A lone tryptophan in an acidic loop marked this site on a lipocalin-like domain-containing protein from an unclassified Flavobacterium. The binder was a 79-residue minibinder. All structures and binding changes here were computed, and none was confirmed by measurement.

Target sequence: MKRIISILILSSFLSFIACKNSTENEIRNKYIAEWKSTKKPIPYTATLKINNDNTYDFFSGACMSRSNSKGKWRIENDTIILNSFKPKNCCFLIVFGGNCEKYGKIGENHMFKKSFKDCDLKTEDLYDVFENTKFYIKNEKLVFKKSKVNDCQDLEEWNNDFVLGKTSMK

Starting binder: SREKLKRLLEAMEEQLEKAKDYIEANAPDDERLRSYYNNIEEIYEEIEAAYEAGEDEPIPKQLVDQLIFSLAFILEIHQ

A model of the two together, with the target as the first chain:
Amino acid sequence: MKRIISILILSSFLSFIACKNSTENEIRNKYIAEWKSTKKPIPYTATLKINNDNTYDFFSGACMSRSNSKGKWRIENDTIILNSFKPKNCCFLIVFGGNCEKYGKIGENHMFKKSFKDCDLKTEDLYDVFENTKFYIKNEKLVFKKSKVNDCQDLEEWNNDFVLGKTSMK
Amino acid sequence: SREKLKRLLEAMEEQLEKAKDYIEANAPDDERLRSYYNNIEEIYEEIEAAYEAGEDEPIPKQLVDQLIFSLAFILEIHQ
């Protein structure tokens, strides 16, 4: 009797884990794709590649002004959460969506943080910092989920809207 | 949101002027750096034109931030 109850409890626990993993895989599969900017009137391109190995590759730019990033992703409550790796080389850091508490206001000299203290810049390419940065899918688009840290206190609502389309859909 | 975008454009114009003056004073013969600056200035002019036309949605803040940081690179590499 005690061994049968223990087997039933263990079996029930394993079934719950299997069901949860299947649901997470379905959500993951919605995000695993290459996502690109779709707006045309300004020569700006952004590409976010969500890989099956829990990594991402990000690129954005307008001709010679470029940024890139690599890091990890995970799913939490139907949203994808990105966290960038630390870059290997000296570069300027640009936080995705902005964060005035950590990085100051744009245009202030002390806001321009480098990947290593007092390092010498070797590239004009910027590094995009993602720090628990969230996206969700709405109407088959990948949409940036804004938070309070993205709102610089002295300005009401910035146009932080950032929307990407799936490239495989065409 | 137009008032915010106007302030960003004014900040960017100020950084453009600083970078231009710096290049002229310290690296006037650096053709790669001047081409880099000219590219940023051209993109700024497209953003400004979109703003003047009343287009307030298609200009992502991320692009404006990226361009301001690119101008800061010009000021840093020659320090």
């Amino acid at each position: 009797m005690k061994r049968i109850i223990s087997i039933l409890i263990l079996s029930s626990f394993l079934s719950f884990i299997a069901c949860k993993n299947s649901t997470e895989n379905e959500i993951r599969n919605k995000y695993i794709a290459e996502w690109k900017s779709t707006k045309k009137p300004i020569p700006y391109t952004a590409t976010l590649k969500i890989n099956n190995d829990n990594t991402y590759d990000f690129f954005s730019g307008a001709c010679m002004s470029r940024s890139n990033s690599k890091g990890k992703w995970r799913i939490e409550n139907d949203t994808i959460i990105l966290n960038s790796f630390k870059p290997k080389n000296c570069c300027f850091l640009i936080v995705f969506g902005g964060n005035c508490e950590k990085y100051g206001k744009i245009g202030e000299n002390h806001m321009f943080k480098k990947s290593f203290k007092d390092c010498d810049l070797k590239t004009e390419d910027l590094y995009d910092v993602f720090e628990n940065t969230k996206f969700y899918i709405k109407n088959e688009k990948l949409v940036f989920k804004k938070s309070k840290v993205n709102d610089c206190q002295d300005l009401e609502e910035w146009n932080n809207d950032f929307v990407l389309g799936k490239t495989s859909m065409k | 949101s137009r008032e915010k975008l106007k302030r960003l454009l004014e900040a960017m114009e100020e950084q453009l002027e600083k970078a231009k003056d710096y290049i002229e004073a310290n690296a006037p013969d650096d053709e790669r750096l001047r081409s880099y600056y000219n590219n940023i200035e051209e993109i700024y002019e497209e953003i400004e034109a979109a703003y003047e036309a009343g287009e307030d949605e298609p200009i992502p803040k991320q692009l404006v931030d990226q361009l301001i940081f690119s101008l800061a690179f010009i000021l840093e590499i020659h320090q």

The binder's third helix lay across the target's strands and loops, while its first helix met that tryptophan, Trp158. Substitutions always refer to the binder, and each step started from the running best.

For step 1, Leu63Thr/Ile68Leu, the model predicted greatly impaired binding. Leu63 had rested on target Tyr44, and Ile68 on target Phe112. Threonine may have offered too little nonpolar surface, but the variant had no reliable pose in which to check.

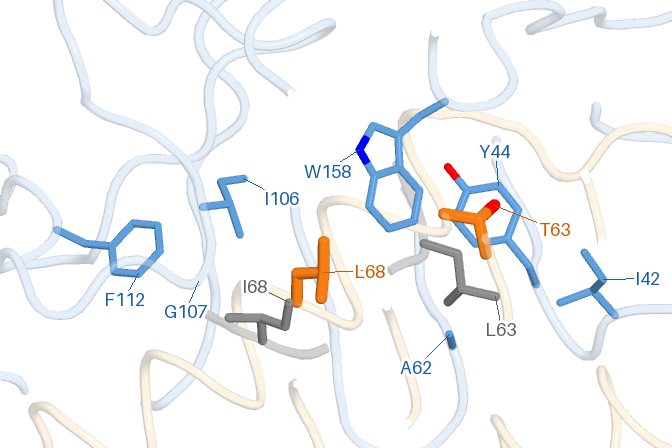
Leu63Thr/Ile68Leu near target Tyr44 and Phe112, with old side chains gray, new ones orange and target residues blue. In every panel, a dashed line is a polar contact in that particular model; some don't hold up in repeat predictions, and the text doesn't count them.

Step 2, Asp65Phe/Phe69Trp, sent predicted binding downward. Asp65 had touched target Ile106, and Phe69 had nestled among target Leu93, Ile94, Met111, Phe112 and Leu126. No dependable pose emerged, so crowding by the larger side chains was only a guess.

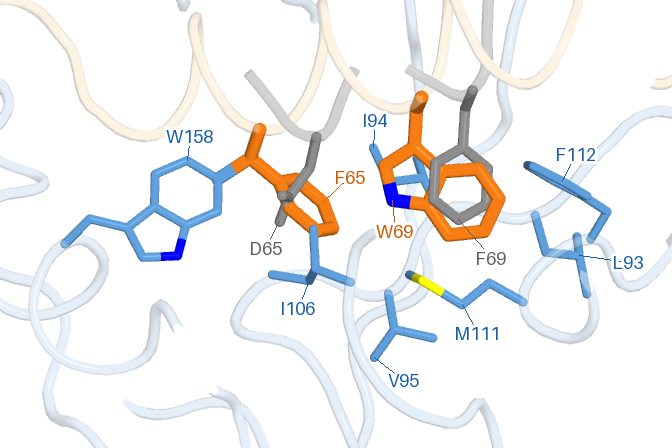
Asp65Phe/Phe69Trp near target Leu93, Ile94, Ile106 and Phe112.

Step 3, Glu55Val/Ser70His/Ala72Val, likely disfavored complex formation. Ser70 had hydrogen-bonded to target Ser65, Ala72 had sat against target Phe112, and Glu55 had only grazed the target. The two small residues may have lacked room to grow, though the variant's placement was uncertain.

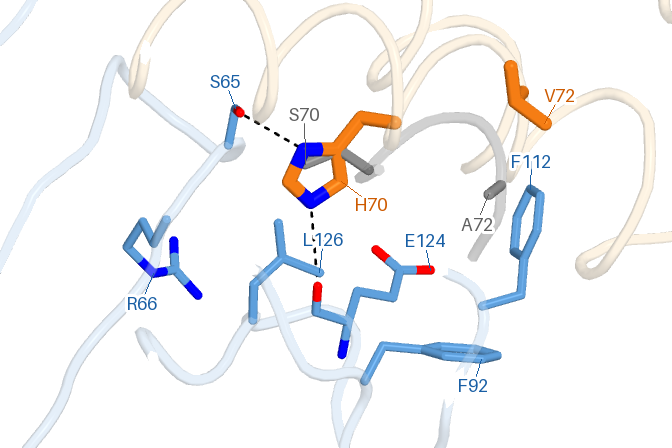
Ser70His and Ala72Val near target Ser65 and Phe112.

With Glu57Ser/Lys61Val in step 4, modelled binding was severely impaired. Glu57 had made no lasting contact, whereas Lys61 had lain along target Trp158 and shared a backbone hydrogen bond with target Asn159. Short, branched valine could have disturbed both, but no convincing pose was found.

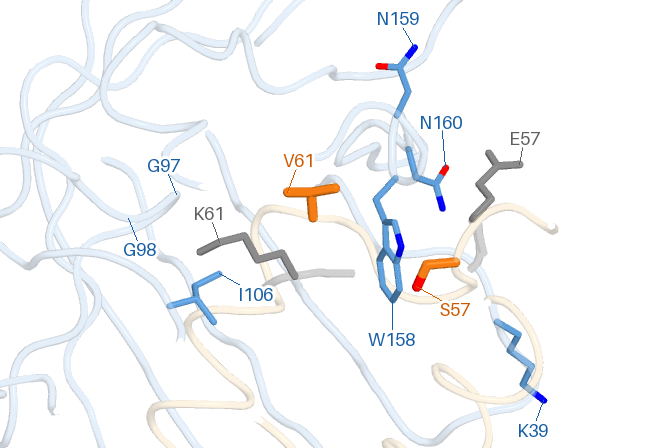
Glu57Ser/Lys61Val near target Trp158 and Asn159.

At step 5, Tyr36Lys/Gln66Leu, predicted binding moved sharply upward, giving a new running best. Tyr36 had leaned on target Met64 and Glu124. Lysine instead hydrogen-bonded to the Met64 backbone and formed a salt bridge with Glu124. Gln66 had hydrogen-bonded to target Ser60, Ser65 and Ser67, while leucine packed against target Tyr44, Gly61, Ala62, Ser65 and Arg66. Burying a polar group costs it its water, so nonpolar packing may have been the better bargain even among serines. The credit could not be divided between the two substitutions.

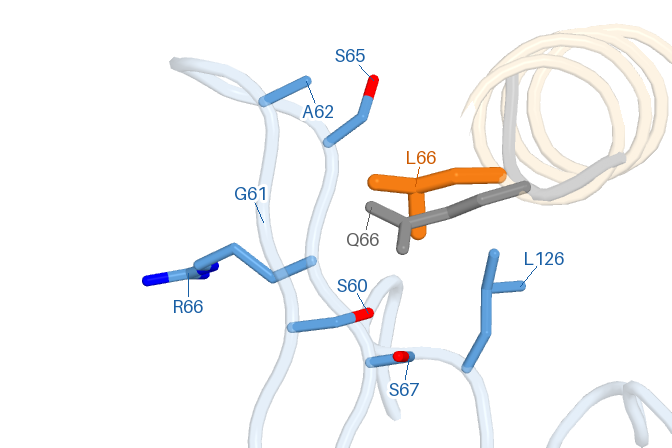
Gln66Leu among target Ser60, Gly61, Ala62, Ser65 and Ser67.

Step 6, Pro60His/Asp65Ile/Leu66Met, likely disfavored the complex strongly. His60 reached target Ile42, and position 65 moved from target Ile94 to Ile106. Met66 kept target Ser65 and Arg66 but let go of Tyr44, Gly61 and Ala62, suggesting a poorer fit than leucine. Binder Arg32 also lost its salt bridge to target Glu124.

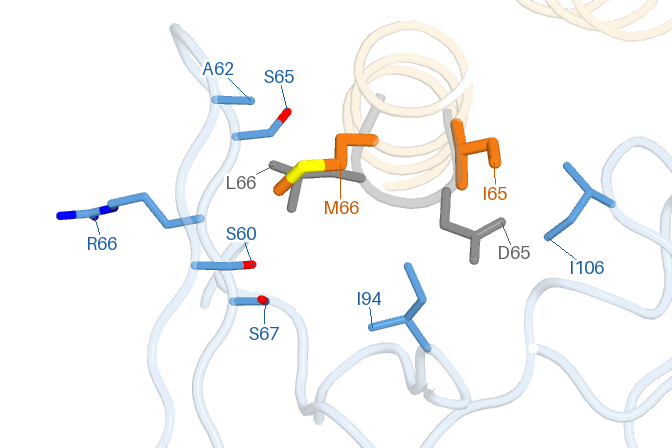
Asp65Ile and Leu66Met near target Ser65, Arg66, Ile94 and Ile106.

The prediction for step 7, Ile40Gln/Phe69Trp, was badly impaired binding, with no trustworthy pose. Ile40 had only brushed target Ser65, though it may have supported the binder's fold. Tryptophan at 69 had now appeared in two losing variants, hinting that the hydrophobic patch around target Leu93 and Phe112 suited a smaller ring.

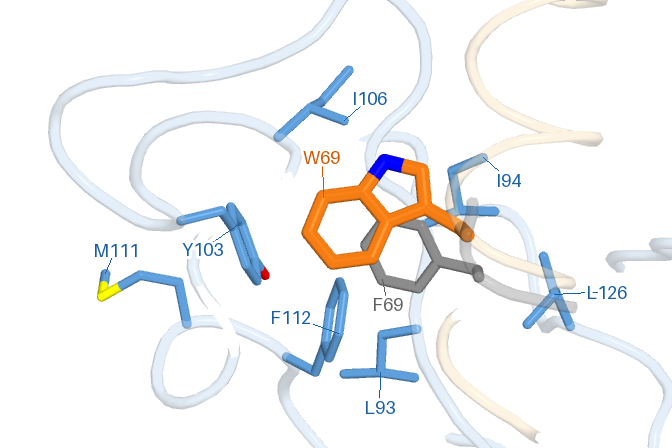
Phe69Trp near target Leu93, Ile94, Phe112 and Leu126.

In step 8, Lys36Pro/Leu66Glu/Phe73Leu, computed binding went steeply downward and the pose was unresolved. Proline removed the charge facing target Glu124 and could have bent the second helix, while glutamate put a charge where Leu66 had packed. Phe73 had touched target Phe92, Leu121, Thr123 and Glu124, but the effect of replacing it could not be separated.

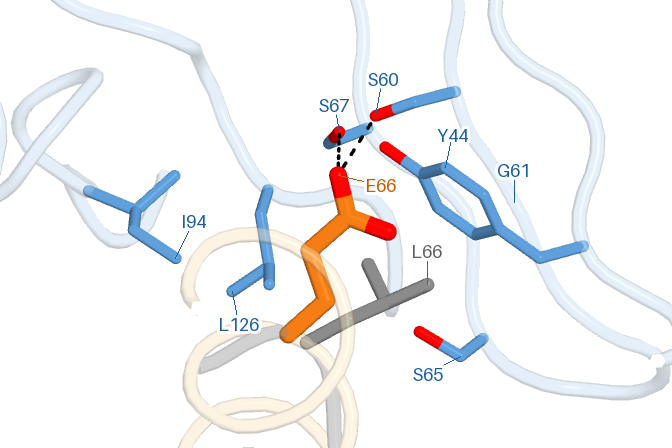
Leu66Glu near target Tyr44, Gly61 and Ser65.

Step 9, Ile59Thr/Leu63Ala/Phe69Met, likely disfavored complex formation by a wide margin. Ile59 had been peripheral, but Leu63 had covered target Ile42 and Tyr44, and Phe69 had occupied the hydrophobic patch. Lost packing at both places was a plausible cause, with no firm pose to confirm it.

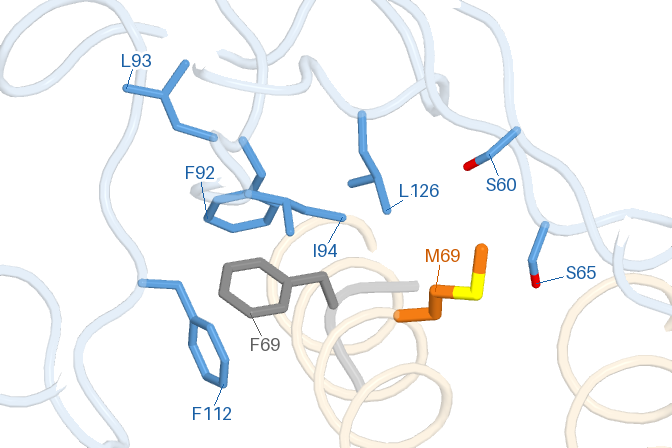
Phe69Met, laid onto the earlier design's pose, near target Leu93, Ile94, Phe112 and Leu126.

For step 10, Leu8Gln/Ser35Phe/Phe73Asn, the model predicted improved binding, and this became the running best. Position 8 left target Trp158 for a hydrogen bond to the Glu157 backbone, and Phe35 lay on target Met64, as serine had. Asn73 kept target Phe92, added Leu126 and hydrogen-bonded to the backbone of Thr123 and Glu124, a natural role for an amide beside a loop. The binder also shifted, bringing its third helix against target Tyr103, so the gain could not be pinned on one substitution.

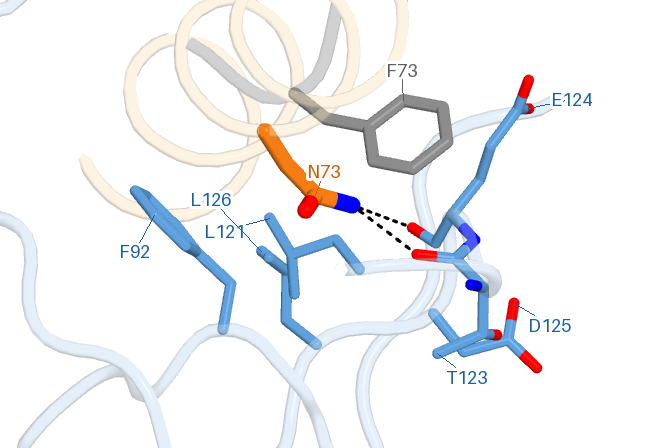
Phe73Asn near target Phe92, Thr123, Glu124 and Leu126.

Step 11, Leu63Phe/Glu76Gln, drove predicted binding far downward. Phe63 added target Ile42 and Ala62 to its Tyr44 contact, but binder Ile47 lost Ile42. Neutral Gln76 gave up the salt bridge with target Lys114 and moved from Leu121 to Phe92. The missing charge pair, or displacement by the ring, may have outweighed the added packing.

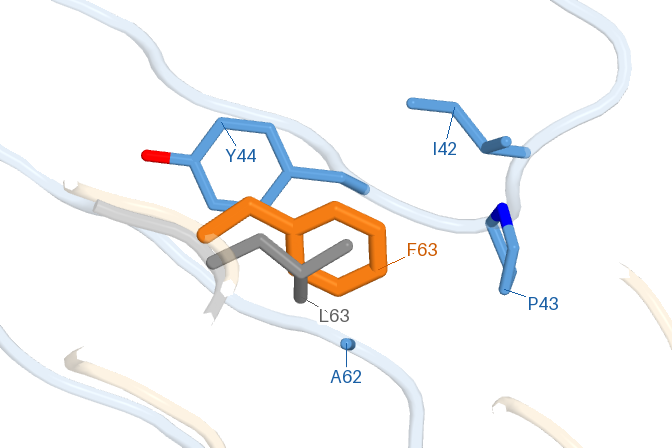
Leu63Phe near target Ile42, Tyr44 and Ala62.

Step 12, Ile47Val/Leu66Ala, likely disfavored the complex heavily. Val47 hardly reached target Ile42, and Ala66 merely skimmed target Ser65, abandoning Tyr44, Gly61 and Arg66. Both shorter side chains probably left gaps, and binder Asn39 lost its hydrogen bond to the target's Met64 backbone.

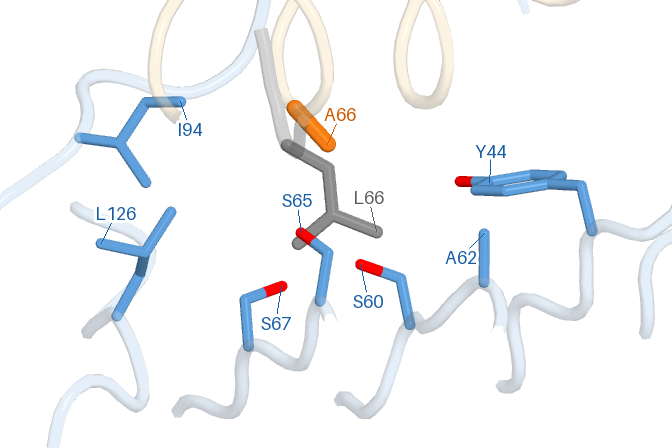
Leu66Ala near target Tyr44, Ala62 and Ser65.

With Leu67Ser/Ile74Asn in step 13, modelled binding was greatly impaired. Position 67 remained marginal, and position 74 still touched target Glu124, so their contacts explained little. The polar replacements may have loosened the binder's own core.

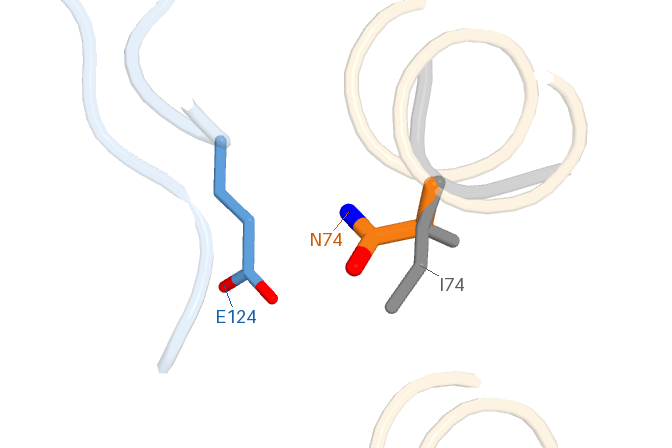
Ile74Asn beside target Glu124.

At step 14, Lys36His/Gln62Ile/Leu66Trp, predicted binding fell steeply and no credible pose remained. Mostly neutral histidine was a poor stand-in for the lysine paired with target Glu124. Gln62 had rested on target Phe96 and Phe162, and tryptophan was perhaps too bulky for Leu66's place.

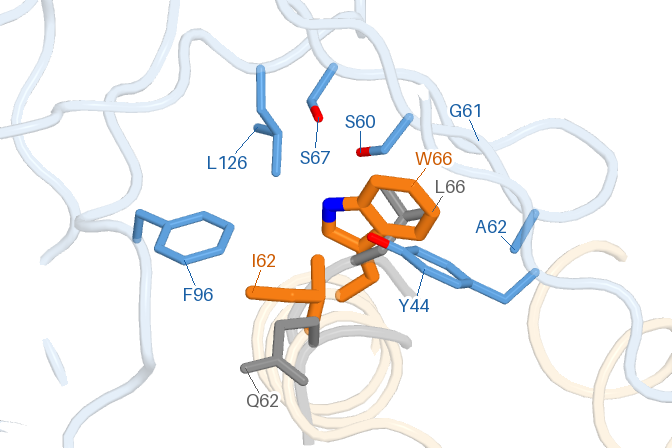
Gln62Ile and Leu66Trp near target Tyr44, Gly61 and Phe96.

Step 15, Pro58Leu/Asn73Leu, likely favored complex formation and became the running best. Pro58 had scarcely met target Asn159, whereas leucine packed on target Pro41. Leu73 gave up asparagine's backbone hydrogen bonds but lay against target Phe92, Glu124 and Leu126. The pose shifted again, bringing binder Phe69 onto target Phe92 and binder Ile68 onto target Ile106. Better nonpolar packing may explain the gain, which suggests that Leu73 was not the main trouble in step 8.

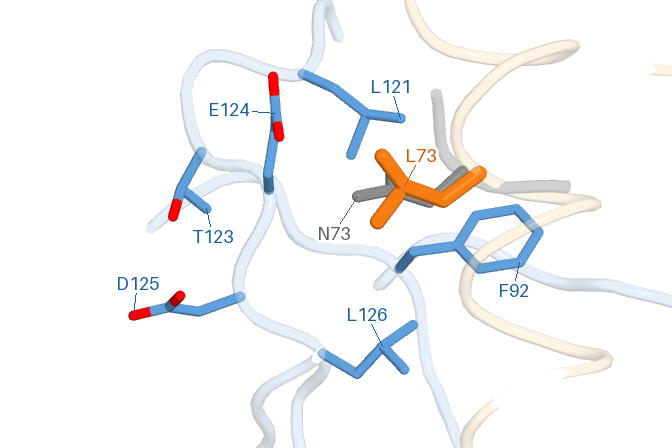
Asn73Leu near target Phe92, Glu124 and Leu126.

That design was the overall best, with a confidently modelled interface and far better predicted binding than the start. It carried Leu8Gln/Ser35Phe/Tyr36Lys/Pro58Leu/Gln66Leu/Phe73Leu.

Final binder: SREKLKRQLEAMEEQLEKAKDYIEANAPDDERLRFKYNNIEEIYEEIEAAYEAGEDELIPKQLVDLLIFSLALILEIHQ

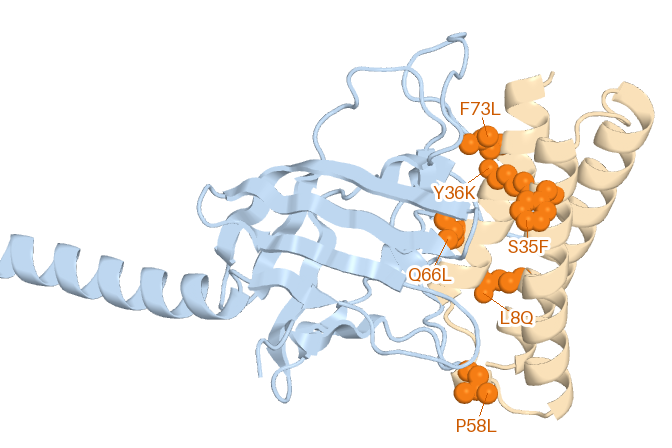
The final complex, with the target pale blue, the binder pale orange and side chains that differ from the start as orange spheres.

The predictions favored a largely nonpolar face on the binder's third helix: Leu63 and Leu66 against target Tyr44, Phe69 in the patch around target Leu93, Ile94 and Phe112, and Leu73 beside target Phe92, where asparagine also served. Small residues stayed at 70 and 72, while Ile47 and Leu58 covered target Ile42 and Pro41. Around this face, they favored complementary charges, with Arg32 and Lys36 facing target Glu124 and Glu76 facing target Lys114, plus Lys61 along target Trp158.

They disfavored variants that shrank or enlarged the side chains at 63, 66 or 69, removed those charge pairs, or made 67 and 74 polar. Every substitution came with others, so these preferences remain inferences from combinations.